The starting design was an antibody Fv modelled against a lysine-specific metallo-endopeptidase domain-containing protein from Phyllobacteriaceae. It sat across a strand of the target, with VH reaching onto a neighbouring helix and both chains touching a nearby loop.

Target sequence: MANTAIAGKNDAEWNPPVRFDHSYAGKLTVIYLPQKQVVTACAKLFSKYGVSATSSLVQRGCAAITGRTSCTVIVIDKTYALATPKAVLRHETGHCNGWAADHPN

Starting design: VH: EVQLVQSGAEVKKPGSSVKVSCKASGGTLNSLELSWVRQAPGQGLEWMGGIFTFLGVPNYAQKFQGRVTITADESTSTAYMELSSLRSEDTAVYYCAREDDDTGSFDIWGQGTLVTVSS VL: NFMLTQPHSVSESPGKTVTISCTRSSGSINIGELYWYQQRPGSAPTTVIYRGSERPSGVPDRFSGSIDSSSNSASLTISGLKTEDEADYYCQSVDSLTNIDVFGGGTKLTVL

Numbering is sequential along each chain, and binder residues are marked VH or VL. VH L32, F52, F54 and L55 formed a hydrophobic cluster over target T29 and I31 on the strand and A41, K44, L45 and K48 on the helix. VH E99 made a salt bridge with target K27, while VL E33 and N99 hydrogen-bonded to the strand's backbone.

All structures and outcomes were computed rather than measured, with each effect judged by comparing predicted interfaces.

## VH L55->W

VH L55->W was predicted to impair binding severely and was dropped. The CDR-H2 leucine had fitted between strand and helix, against target I31, A41 and K44. The variant could not be placed reliably, so its contacts are unknown, but an indole was probably too bulky for that space.

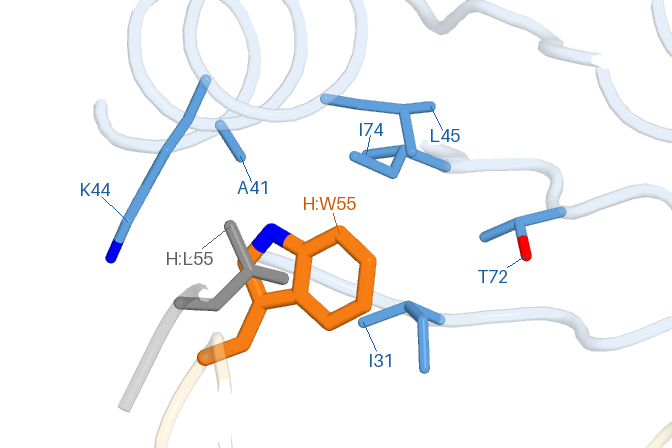
VH L55->W near target I31, A41, K44 and L45, with the old side chain gray, the new one orange and target residues blue. These views use one predicted model apiece and draw its polar contacts as dashes; the text counts only contacts that most of the models share.

## VH F52->V

With VH F52->V, predicted affinity was about the same, and phenylalanine stayed. Its ring had covered target T29 and I31, whereas valine reached only I31. Nearby, VH L55 lost target I31 and VH F54 gained target Y49, suggesting that the cluster could resettle around a smaller hydrophobic residue.

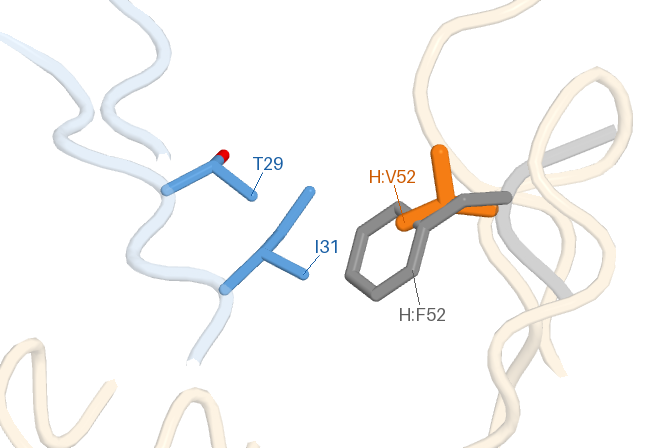
VH F52->V beside target T29 and I31.

## VL E33->Y

VL E33->Y left predicted binding essentially unchanged and was not kept. Like glutamate, tyrosine in this CDR-L1 position lay against target K27, but it gave up the hydrogen bond to the backbone of target L28. That bond appeared dispensable.

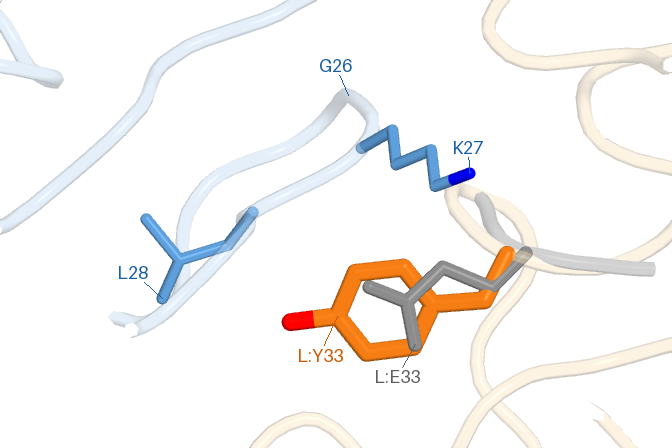
VL E33->Y beside target G26, K27 and L28.

## VH D102->H

Predicted affinity held level with VH D102->H, so aspartate remained in CDR-H3. It had rested against target R68, whereas histidine found no lasting partner. A new contact between VH V57 and target L33 may have offset the loss.

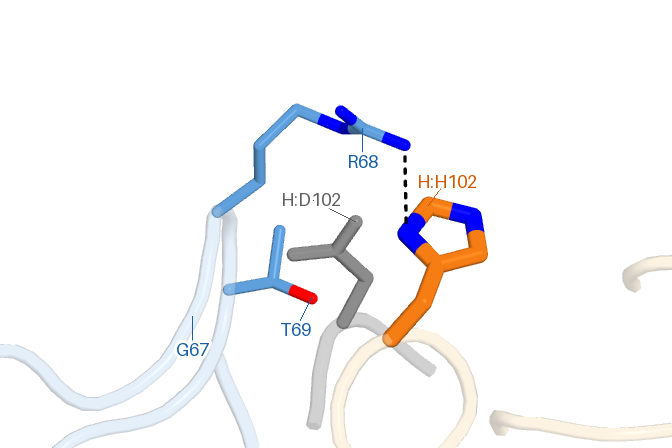
VH D102->H near target G67, R68 and T69.

## VL V94->F

VL V94->F lowered predicted affinity and was discarded. The CDR-L3 valine had only grazed target K27, while phenylalanine pressed against K27 and T29. Added contact was no benefit here, perhaps because the ring crowded the lysine that paired with VH E99.

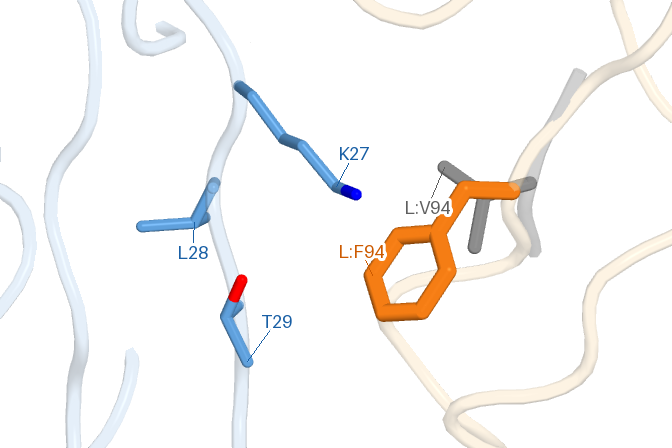
VL V94->F beside target K27, L28 and T29.

## VL G32->S

VL G32->S made no appreciable difference to predicted binding and was set aside. The CDR-L1 glycine had skimmed target A25, G26 and K27. Serine settled against G26, but apparently covered too little surface to matter.

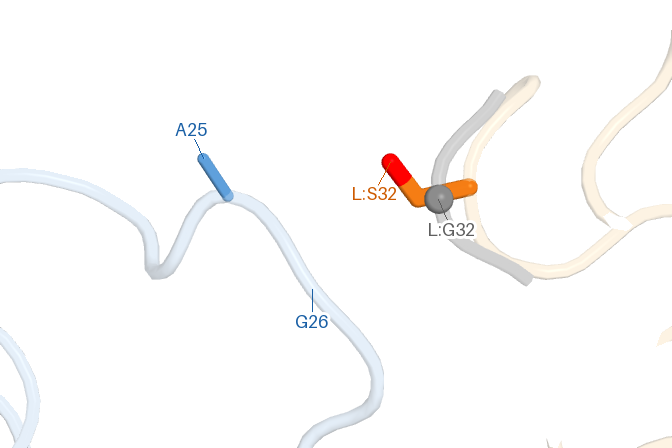
VL G32->S beside target A25 and G26.

## VH S31->A

The prediction for VH S31->A was neutral, and serine stayed. This CDR-H1 residue had brushed target K48 and Y49 on the helix, and alanine kept only a faint touch on K48. The hydroxyl seemed to contribute little.

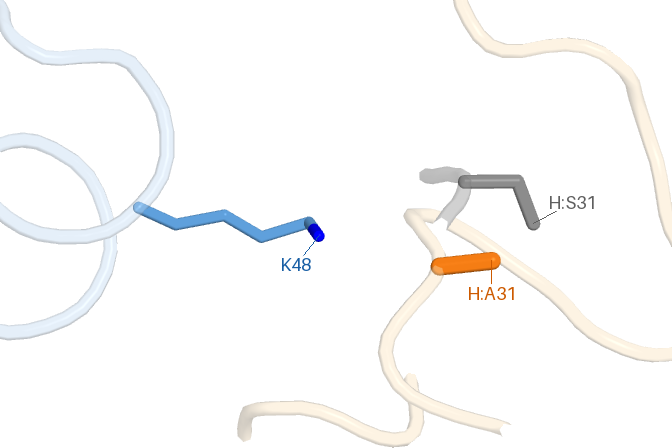
VH S31->A near target K48.

## VL L97->F

VL L97->F matched the working design in predicted affinity and was not adopted. Leucine had been only just within reach of target Y32 and L89. Phenylalanine packed against that tyrosine, and VH D102 gained a salt bridge with target R68. These contacts looked favourable and did not explain the flat result.

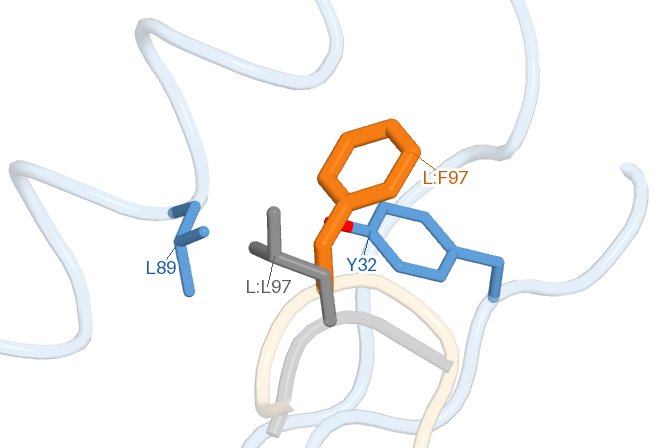
VL L97->F beside target Y32 and L89.

## VL G32->Y

VL G32->Y was predicted to improve binding, and this variant became the working design. Where glycine had scarcely met the target, tyrosine lay against loop residues A25 and G26. Such small residues leave their backbone exposed, a good surface for a flat ring, which may explain why tyrosine helped where serine had not.

Contacts also appeared on the other chain and may have contributed. VH V57 met target L33, while VH D101 and D102 gained hydrogen bonds involving backbone atoms, with target S70 and T69 respectively.

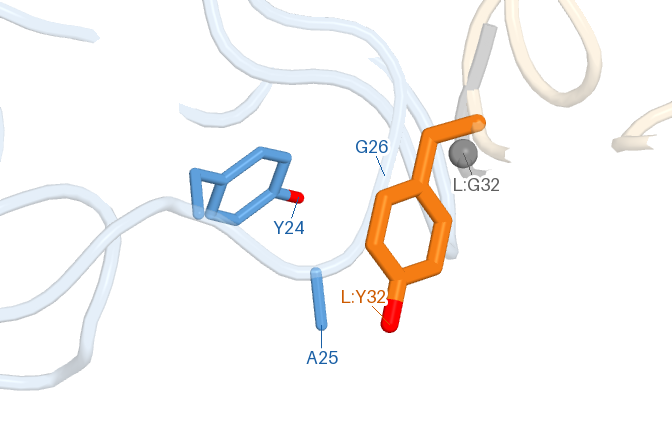
VL G32->Y beside target Y24, A25 and G26.

## VH S31->Q

VH S31->Q had no clear effect on predicted affinity and was not retained. Despite its length, glutamine only grazed target K48. Elsewhere, VL Y32 reached target T69, while VH D102 lost its bond to that residue's backbone and VH L32 left target T72.

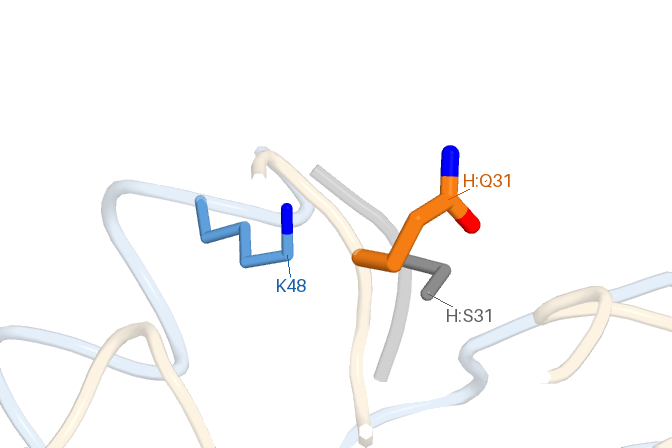
VH S31->Q near target K48.

## VL E33->T

Predicted affinity was higher with VL E33->T, which was carried forward. Threonine kept the packing against target K27 but lost the hydrogen bond to the L28 backbone. VL S96 now packed against target L28 and made a backbone-to-backbone hydrogen bond with target V30, although VH L32 lost touch with target T72.

The shorter side chain plausibly let CDR-L3 close onto the strand. Removing the charge seemed insufficient by itself, since tyrosine here had been neutral, though that variant still had glycine at VL 32.

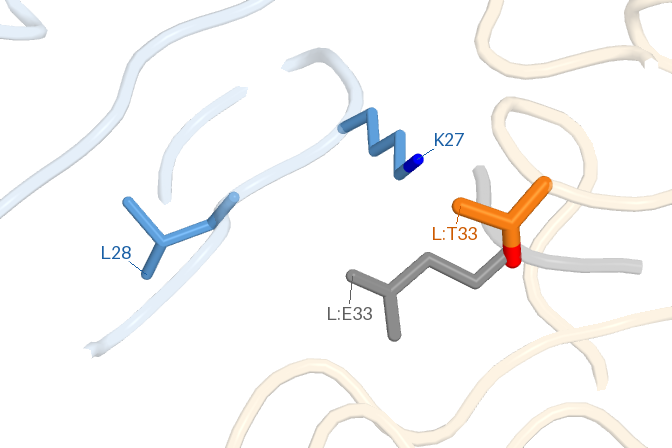
VL E33->T beside target K27 and L28.

## VH E33->R

VH E33->R raised predicted affinity and joined the working design. Neither side chain at this CDR-H1 position made a persistent contact with the target, so the contacts did not explain the gain. Reversing the charge might have steadied the acidic CDR-H3, but that is conjecture.

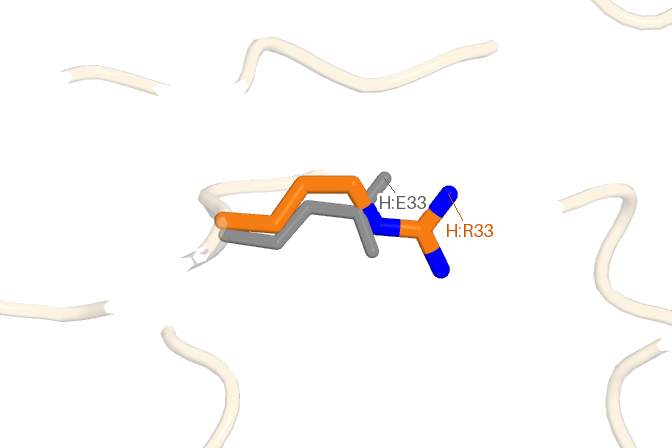
VH E33->R, with no target residue close enough to be drawn.

## VH L34->V

VH L34->V was predicted neither to improve nor to impair binding, and leucine stayed. Neither residue engaged the target, and the smaller hydrophobic side chain was apparently tolerated within the antibody.

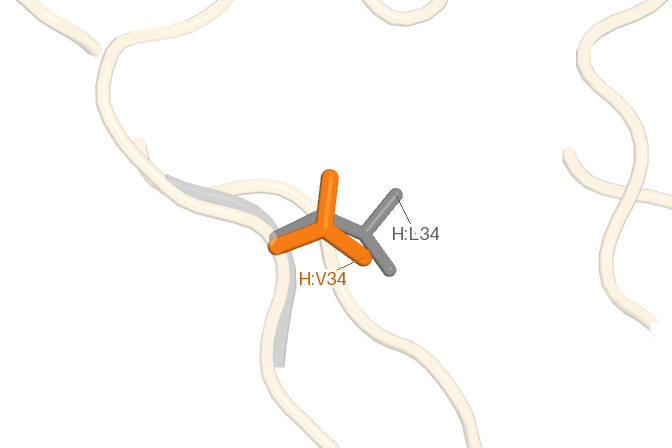
VH L34->V, with no target residue close enough to be drawn.

## VH P58->A

After VH P58->A, predicted affinity was much as before, so proline was retained. This CDR-H2 position had no stable target partner in either form, and the loop did not seem to depend on proline's rigidity.

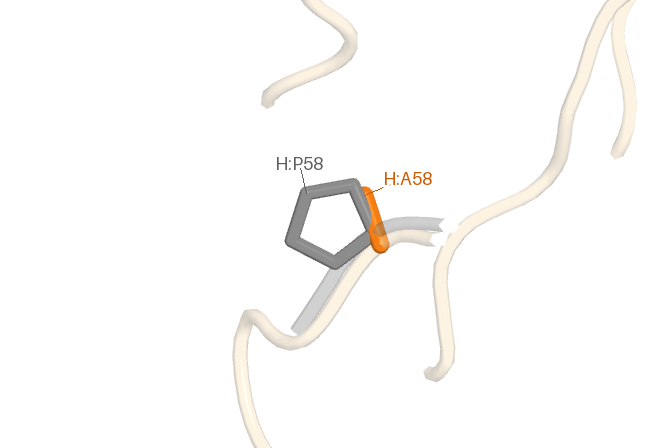
VH P58->A, with no target residue close enough to be drawn.

## VL N99->M

VL N99->M came out even in predicted binding and was not taken up. Asparagine's hydrogen bond to the target V30 backbone gave way to methionine packing against target T29. VL L97 also lost V30, while VL S96 bonded to the target L28 backbone and VH D102 met target G67. The gains and losses seemed to cancel.

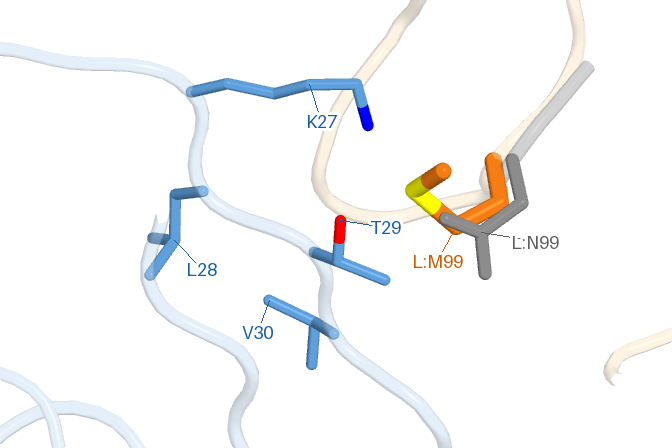
VL N99->M beside target K27, L28, T29 and V30.

## VL R51->S

Predicted affinity scarcely moved with VL R51->S, and arginine remained. In CDR-L2 it had both packed against and hydrogen-bonded to target T69, whereas serine did neither. Exposed polar contacts compete with water, which may be why their loss cost so little.

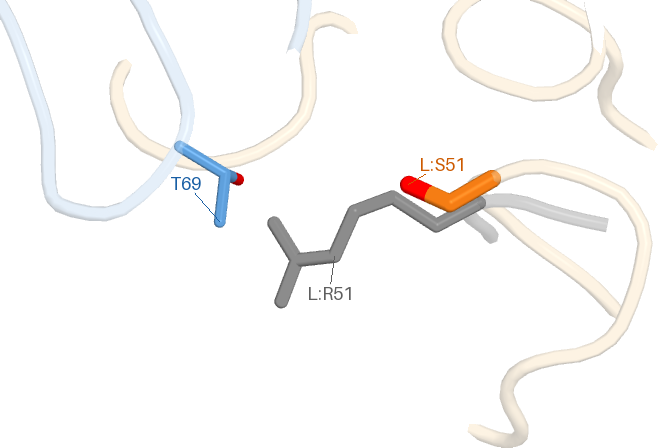
VL R51->S near target T69.

## VH S31->G

VH S31->G was predicted to bind about as well as the working design and was not kept. Glycine stayed in loose touch with target K48 and Y49. VH N30 lost its hydrogen bond to K48, VH D102 met target G67, and VL Y32 replaced VL R51 in packing against target T69. As with alanine and glutamine, side-chain identity seemed unimportant here.

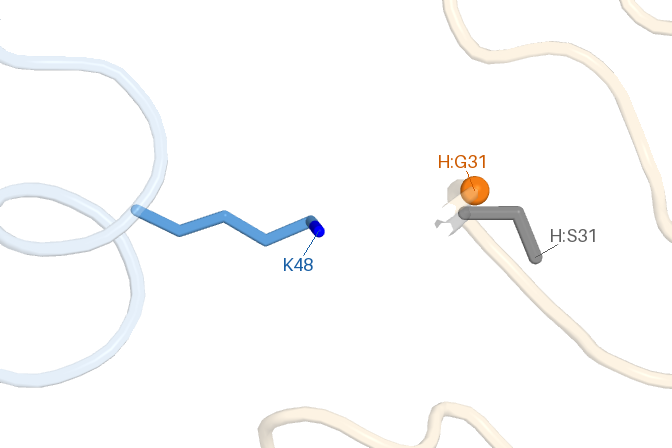
VH S31->G near target K48.

## The resulting design

The best design combined VL G32->Y + VL E33->T + VH E33->R. Its predicted affinity was far higher than that of the starting design, and its interface was modelled with confidence.

Final design: VH: EVQLVQSGAEVKKPGSSVKVSCKASGGTLNSLRLSWVRQAPGQGLEWMGGIFTFLGVPNYAQKFQGRVTITADESTSTAYMELSSLRSEDTAVYYCAREDDDTGSFDIWGQGTLVTVSS VL: NFMLTQPHSVSESPGKTVTISCTRSSGSINIYTLYWYQQRPGSAPTTVIYRGSERPSGVPDRFSGSIDSSSNSASLTISGLKTEDEADYYCQSVDSLTNIDVFGGGTKLTVL

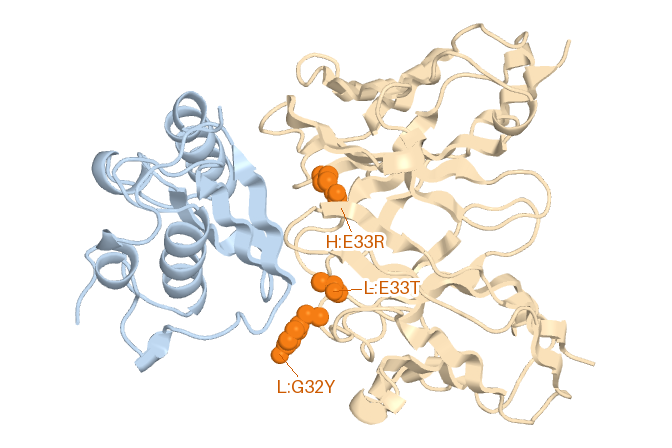
The whole final complex, with the target pale blue, the binder pale orange and side chains that differ from the start as orange spheres.

The predictions favoured a binder that covered the target's strand and helix with hydrophobic side chains at VH 32, 52, 54 and 55, and met target K27 with an acid at VH 99. Of these, only VH 52 and 55 were varied: the former tolerated valine, while the latter strongly preferred leucine to tryptophan. They also favoured an aromatic ring at VL 32 over target A25 and G26, a compact threonine at VL 33 with CDR-L3 bonded to the backbone of target V30, and arginine over glutamate at VH 33.

VH 31, 34, 58 and 102 and VL 51, 97 and 99 were indifferent to the changes tried. What the predictions argued against was aromatic bulk at VH 55, between the target's strand and helix, and at VL 94, beside target K27.